Interviewer: The target is a ketosteroid isomerase-like protein from Pseudomonadota: MSINRDTVASFYAALAAGDAGAALGTMAEDINWVGMDGWPYRATGRGPEAVAEGILAPMMADWEHLTVTPASILDAGDVVVATGRYGGVHRSTGKTLDVAFAHLWEVNDGKLAGFRQFTDTLLVDRAMR

The starting binder has 63 residues: GEIEREIELKARDEEELREKLAAAFLLILKAYKAVKGRPDVELHAKIRQDGNDIYIHIRIEED

This is the structural model for those sequences.
């Protein structure tokens, strides 16, 4: 059993439930959220406000039926690694997103302190155009 | 006790939708910060979107 793995899993569960309070509540006050180079959304600074404004809100606005679905969540010691898929339909283009991701999470004192994303930004960009 | 509210926002276009969703998340974060460190209080806050309609459901329970 891994407390860090469970913390990461609860964030994904909160997203799936639409539970914004639970999702934001898992974050450390100084969370560092780093998306993939070429990812269209960016947190401008640290903290849950930056994530909400730069990441969560614009993604929810742009994509209908947006899903972030982990297939595997592994405690690798210094980080927790989650792999899975993004799904959704881009509201402006009507095109479907279905791409793999890997997320690296730092968990400190039961809170998400760091996030690093790897995904296929070409397929994301094609769905948006 | 218990406080429960549902707030409905409607966006006219994509720019307004982004703005109102950001406001919704920030409202929820403000609520979370207000109950932080209070183990006797639970916050449940959900955002649901149906096209340009945004529904914010906040429930605060206090023992």
């Amino acid at each position: 059993m891994s407390i860090n793995r469970d913390t990461v899993a609860s964030f994904y569960a909160a997203l799936a439930a639409g539970d914004a309070g639970a999702a934001l509540g898992t974050m450390a006050e100084d969370i560092n959220w780093v998306g993939m180079d070429g990812w269209p959304y960016r947190a401008t600074g640290r903290g849950p406000e930056a994530v909400a404004e730069g990441i969560l809100a614009p993604m929810m606005a742009d994509w209908e039926h947006l899903t972030v679905t982990p297939a595997s969540i592994l405690d690798a010691g210094d980080v927790v690694v989650a792999t899975g898929r993004y799904g959704g339909v881009h509201r402006s283009t009507g095109k479907t997103l279905d791409v793999a991701f890997a997320h690296l999470w730092e968990v400190n004192d039961g809170k998400l302190a760091g996030f690093r994303q790897f995904t296929d930004t070409l397929l994301v960009d094609r769905a948006m155009r | 006790g218990e406080i429960e509210r549902e707030i409905e926002l409607k966006a006219r276009d994509e720019e307004e939708l982004r703005e109102k969703l950001a406001a919704a998340f920030l409202l929820i974060l403000k609520a979370y910060k207000a109950v932080k460190g209070r183990p006797d209080v639970e916050l449940h806050a959900k955002i649901r979107q149906d096209g340009n309609d945004i529904y914010i459901h906040i429930r605060i329970e206090e023992d």

Where do they meet?

Designer: The binder's first helix lays Leu21, Phe25 and Leu29 on a largely hydrophobic patch that includes the target's Ala20, Leu24, Ala57 and Met60. Its second strand hydrogen-bonds to the target backbone around Gly18 to Gly21, and salt bridges flank the site. The structures, and every verdict on binding, are computed rather than measured.

Interviewer: Take that binder as the template. Do asparagine in place of Lys33 and leucine in place of Ala45 favour binding?

Designer: They strongly disfavour predicted binding, and no reliable pose emerges. In the template, Lys33 pairs with the target's Glu49, while Ala45 bonds backbone to backbone with its Ala20 and Gly21. Leucine may crowd that close approach, though losing the charge could also matter.

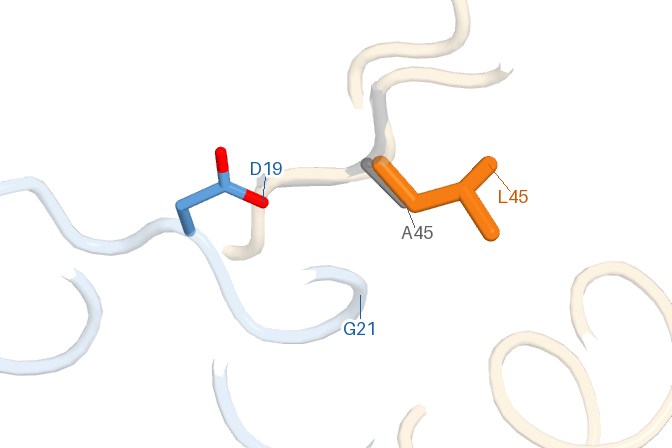
Leucine in place of Ala45 near the target's Asp19 and Gly21, with the old side chain gray, the new one orange and target residues blue. Dashes in these pictures mark polar contacts in a single prediction; a bond that most other predictions lack is treated as absent in the text.

Interviewer: With arginine in place of Lys36 and valine in place of Ile47, would it hold more firmly?

Designer: No, less firmly, the prediction says. Arg36, in a loop, only grazes the target's Glu29, whose salt bridge passes to binder Lys33. Val47 keeps the target's Met60 but loses the packing on Ala20 and the backbone bond to Gly18. Either edit could be responsible.

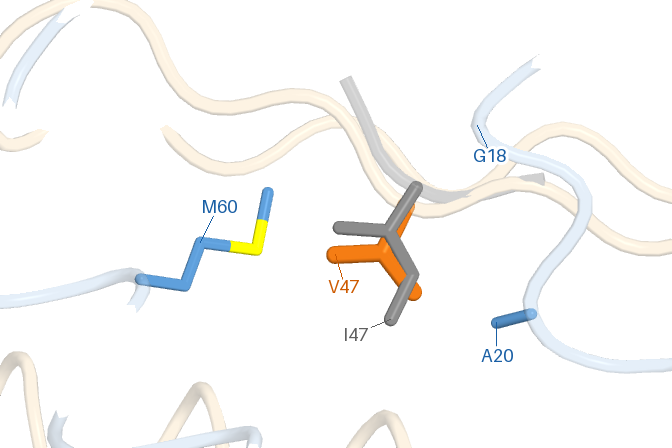
Valine in place of Ile47, with the target's Gly18, Ala20 and Met60.

Interviewer: Would glycine in place of Ala45 and valine in place of Gln49 bind less well?

Designer: No, that design is predicted to bind better and becomes the template. Gly45 keeps the backbone bonds, and Val49 still rests on the target's Met60, giving up a hydrogen bond to its Arg91. Glycine may ease the close fit, and valine suits both a strand and a methionine neighbour, but their effects can't be separated.

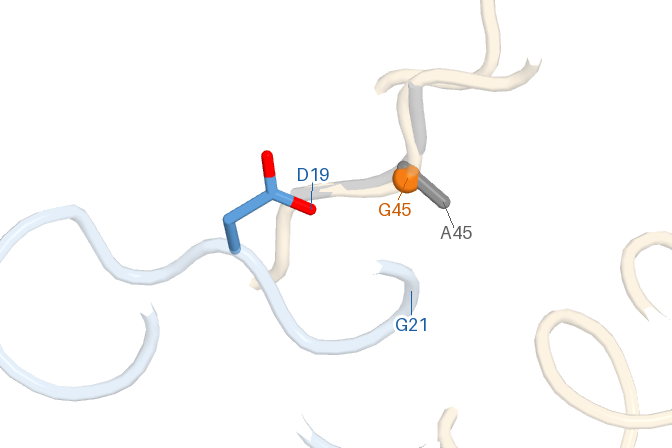
Glycine in place of Ala45, with the target's Asp19 and Gly21.

Interviewer: Do leucine in place of Glu15, aspartate in place of Glu16 and alanine in place of Leu21 leave binding unchanged?

Designer: No, predicted binding goes down. Positions 15 and 16 make no lasting contact before or after. Leu21 covers the target's Ala57, Met60 and Ala61, whereas alanine reaches only Ala57. That could contribute, but the edit isn't isolated.

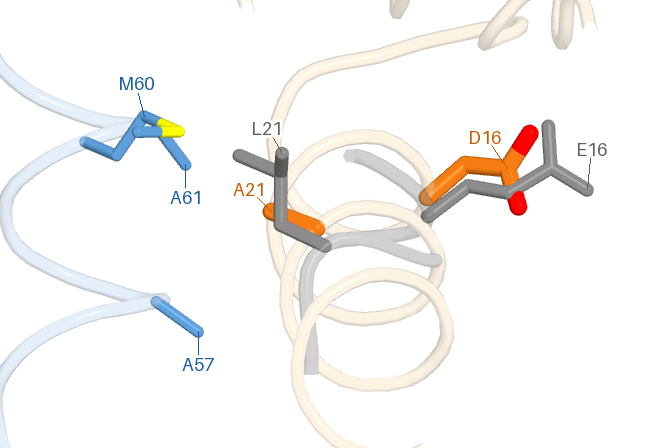
Alanine in place of Leu21 and aspartate in place of Glu16, with the target's Ala57, Met60 and Ala61.

Interviewer: Do valine in place of Glu2, arginine in place of Lys33 and isoleucine in place of Lys46 make the association less stable?

Designer: No, it becomes more stable in the model, and all three join the template. Position 2 stays off the interface, Arg33 keeps the salt bridges to the target's Glu29 and Glu49, and Ile46 still lies against its Gly18 and Asp19. The contacts don't explain the gain, though isoleucine may steady the strand.

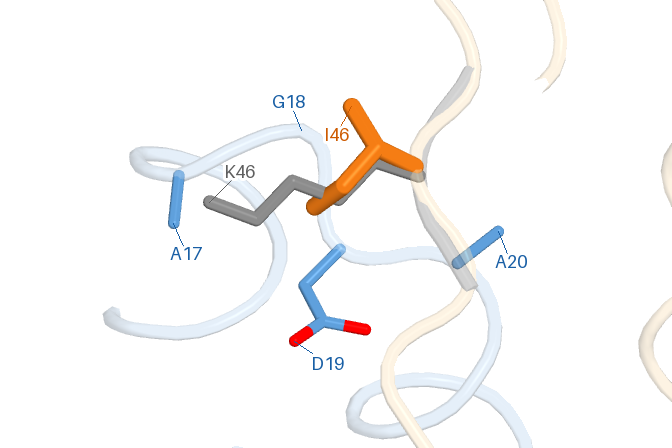
Isoleucine in place of Lys46, with the target's Ala17, Gly18, Asp19 and Ala20.

Interviewer: Do leucine in place of Arg18 and methionine in place of Leu21 help or hinder?

Designer: They hinder predicted binding badly. Met21 keeps leucine's partners, but Leu18 retains only the target's Pro58, losing Ala61 and the salt bridge to Asp62. I suspect the lost charge pair.

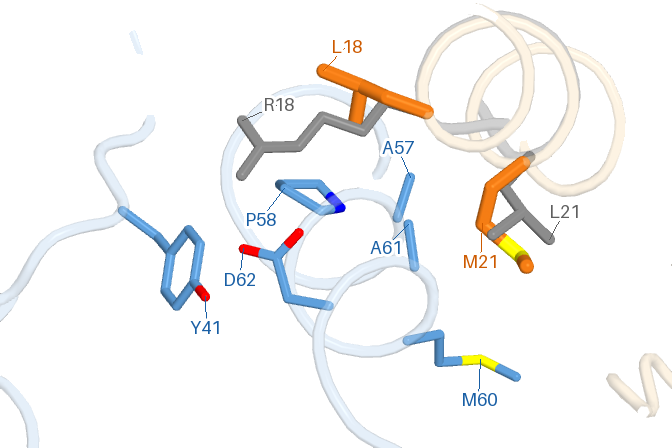
Leucine in place of Arg18 and methionine in place of Leu21, with the target's Ala57, Pro58, Met60, Ala61 and Asp62.

Interviewer: Would arginine in place of Leu17, valine in place of Ile28 and lysine in place of His44 give a firmer hold?

Designer: Yes, a firmer one is predicted, and this is the new template. Arg17 keeps the packing on the target's Ala61 and adds a hydrogen bond to its backbone, perhaps outweighing the like charge of the target's nearby Arg91. Val28 still meets the target's Ala20, and position 44 still just brushes its Asp19. No single edit can take the credit.

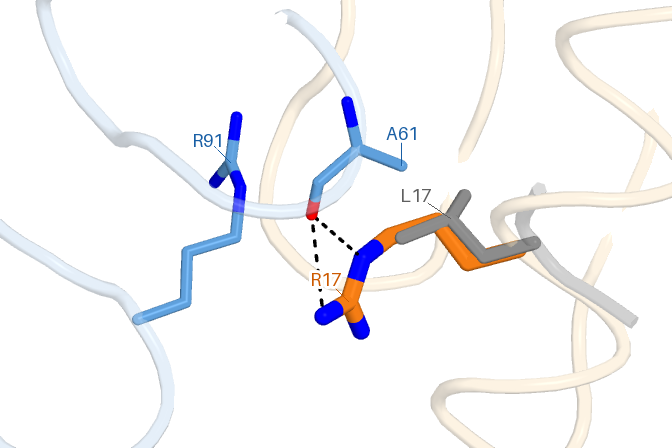
Arginine in place of Leu17, with the target's Ala61 and Arg91.

Interviewer: Would tryptophan in place of Arg18, phenylalanine in place of Ala22 and valine in place of Ile47 bind less well?

Designer: Yes, far less well by prediction. Trp18 reaches the target's Glu53 backbone, Ala57 and Pro58, and Phe22 settles against its Ala52 and Glu53. But the Asp62 salt bridge disappears, Val47 loses the target's Met60, and binder Leu26 leaves Glu53. The new aromatic contacts apparently don't compensate.

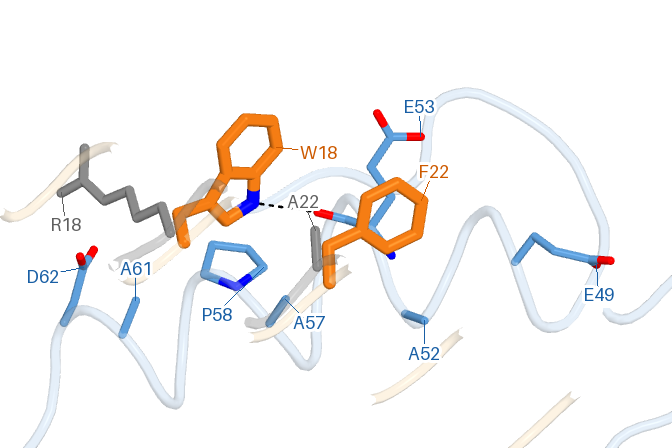
Tryptophan in place of Arg18 and phenylalanine in place of Ala22, with the target's Ala52, Glu53, Ala57, Pro58 and Asp62.

Interviewer: Is binding unchanged with asparagine in place of Arg18, lysine in place of Arg33 and lysine in place of Gly45?

Designer: No, predicted binding drops sharply, with no dependable pose. Lysine has served at 33 before, so the likelier causes are the lost charge at 18 and a long side chain at 45, where glycine nestles against the target backbone.

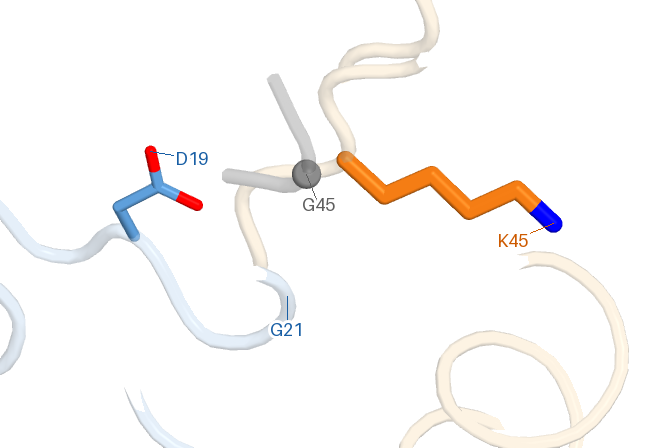
Lysine in place of Gly45, with the target's Asp19 and Gly21.

Interviewer: Do proline in place of Glu14, leucine in place of Arg17 and alanine in place of Leu21 destabilise the complex?

Designer: No, modelled stability is about the same, and the template stays. Hydrogen bonds to the target's Ser92 and Ala61 go, and Ala21 again reaches only its Ala57, while binder Ala22 gains Glu53. The contacts don't explain this tolerance, but Leu21 seems dispensable here.

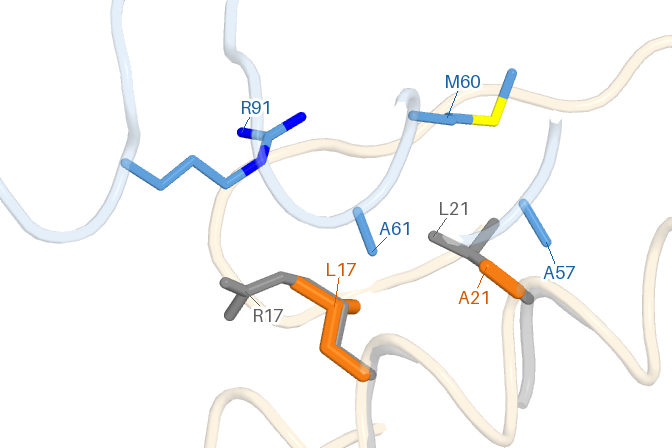
Alanine in place of Leu21 and leucine in place of Arg17, with the target's Ala57, Met60, Ala61 and Arg91.

Interviewer: Do leucine in place of Arg18, phenylalanine in place of Tyr32 and leucine in place of Lys36 favour binding?

Designer: They weigh heavily against it in the prediction. Leu18 sits on the target's Ala57, Pro58 and Ala61 but can't pair with Asp62. Phe32, lacking the hydroxyl, loses hydrogen bonds to the target's Gly25 and Lys111, and Leu36 abandons its Glu29. With so many polar links gone, blame is hard to assign.

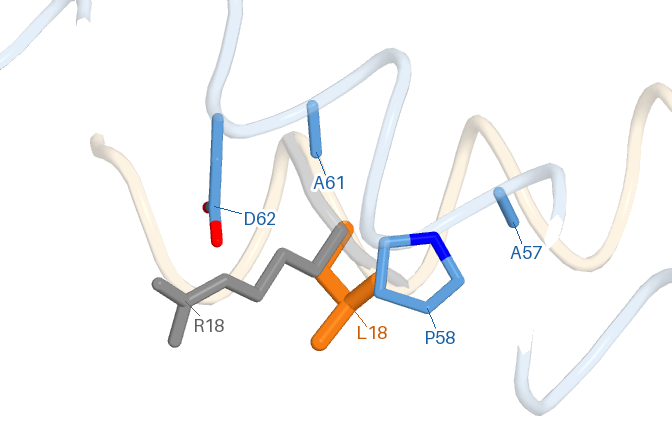
Leucine in place of Arg18, with the target's Ala57, Pro58, Ala61 and Asp62.

Interviewer: Would glutamine in place of Arg17, methionine in place of Leu29 and glutamine in place of Leu43 tighten the grip?

Designer: No, the predicted grip is much weaker. Gln17 only skims the target's Ala61, Met29 keeps its Leu24 and Pro48 but loses Glu49, and Gln43 gives up a faint touch on Gly21. Leucine's shape may matter at 29, or a polar residue at 43 may unsettle the binder's fold.

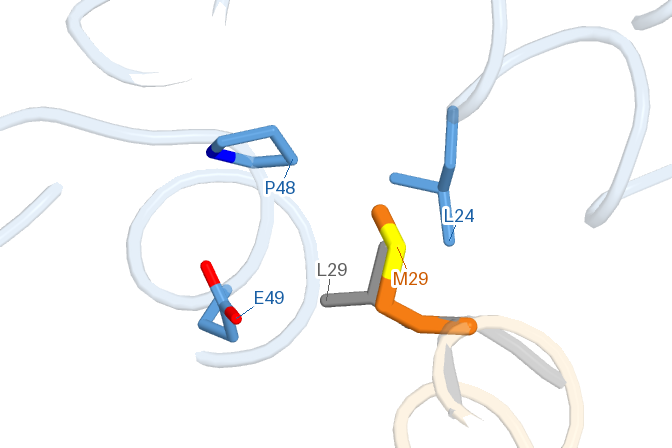
Methionine in place of Leu29, with the target's Leu24, Pro48 and Glu49.

Interviewer: Would proline in place of Glu14, leucine in place of Tyr32 and alanine in place of Gly45 bind less well?

Designer: No, about as well in the model, so the template stands. Ala45 keeps the bonds to the target's Ala20 and Gly21, and Leu32 trades hydrogen bonds for packing on its Gly21 and Leu24. The links to the target's Ser92 and Glu29 from positions 14 and 36 also go. That tolerance points to Arg18 as the main loss in the Phe32 design.

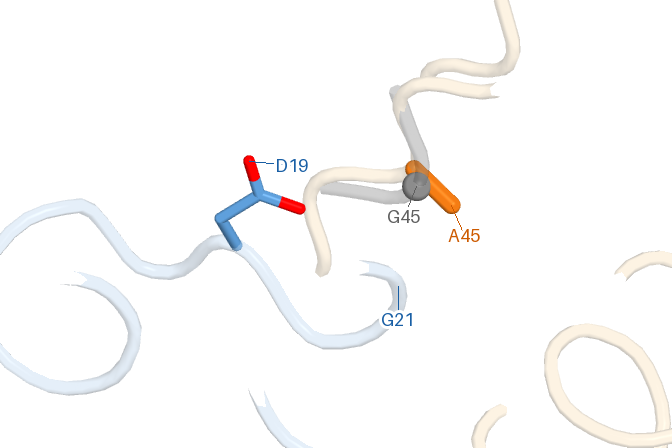
Alanine in place of Gly45, with the target's Asp19 and Gly21.

Interviewer: Do leucine in place of Val28, histidine in place of Gly45 and glutamate in place of Val49 leave binding as it is?

Designer: No, predicted binding falls steeply, and the pose is uncertain. Bulk at 45 is again a suspect. Leucine might also crowd the target's Ala20, and glutamate puts a charge where valine meets its Met60.

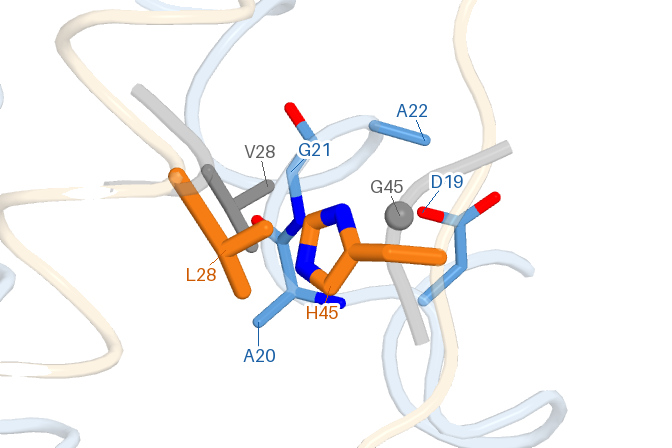
Histidine in place of Gly45 and leucine in place of Val28, with the target's Asp19, Ala20, Gly21 and Ala22.

Interviewer: Is the association less stable with glutamine in place of Leu21, valine in place of Leu29 and valine in place of Ile46?

Designer: Yes, far less stable by computation, with no trustworthy pose. Glutamine may bring a polar group onto the patch around the target's Met60, while the valines shorten side chains that meet its Leu24 and Gly18. Any of these might contribute.

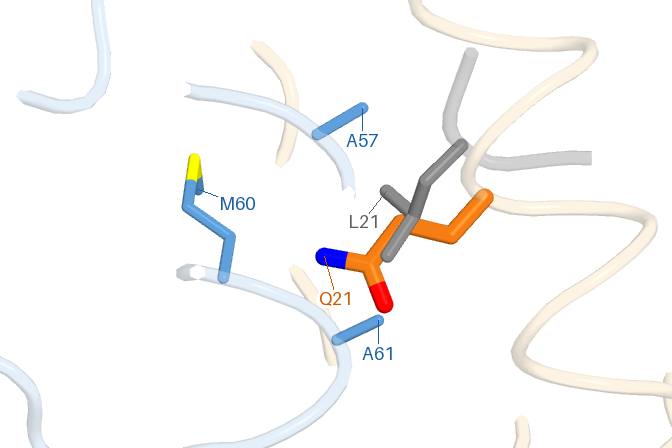
Glutamine in place of Leu21, with the target's Ala57, Met60 and Ala61.

Interviewer: Do alanine in place of Glu14 and arginine in place of Leu26 favour or disfavour binding?

Designer: Neither, by prediction, so they aren't kept. Arg26 gains a salt bridge to the target's Glu53 but leaves its Glu49. Ala14 loses the target's Ser92, and Val49 slips off Met60. The gains and losses may cancel.

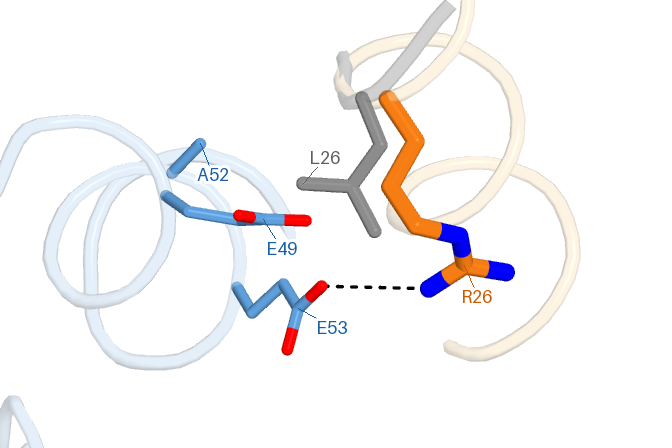
Arginine in place of Leu26, with the target's Glu49, Ala52 and Glu53.

Interviewer: Which design comes out best?

Designer: The template carrying Val2, Arg17, Val28, Arg33, Lys44, Gly45, Ile46 and Val49. It is predicted to bind far better than the start, with a confidently modelled interface: GVIEREIELKARDEEERREKLAAAFLLVLKAYRAVKGRPDVELKGIIRVDGNDIYIHIRIEED

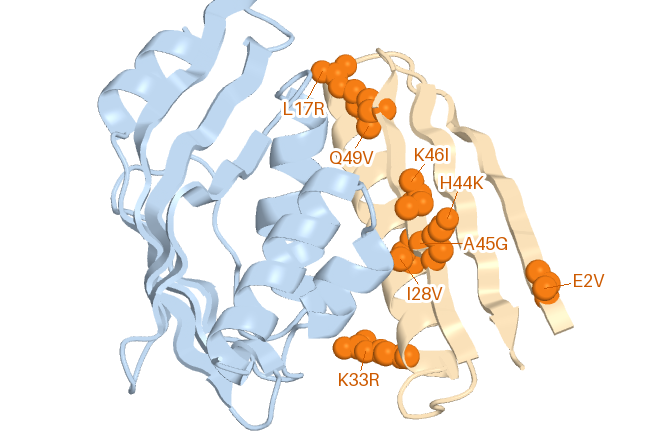
The final complex, with the target pale blue, the binder pale orange and side chains that differ from the start as orange spheres.

Interviewer: So what does this target want?

Designer: The predictions favour a hydrophobic helix face, with Leu21, Val28, Leu29 and the never-varied Phe25, beside a strand bonded to the target backbone. That strand does best with glycine or alanine at 45, isoleucine at 46 and 47, and valine at 49. At the edges, they favour Arg18 facing the target's Asp62 and a positive residue at 33 facing its Glu29 and Glu49. Positions 14, 26 and 32 look more forgiving. Since edits always come in groups, these rules are inferences, but the clearest things to avoid are bulk at 45 and the loss of Arg18.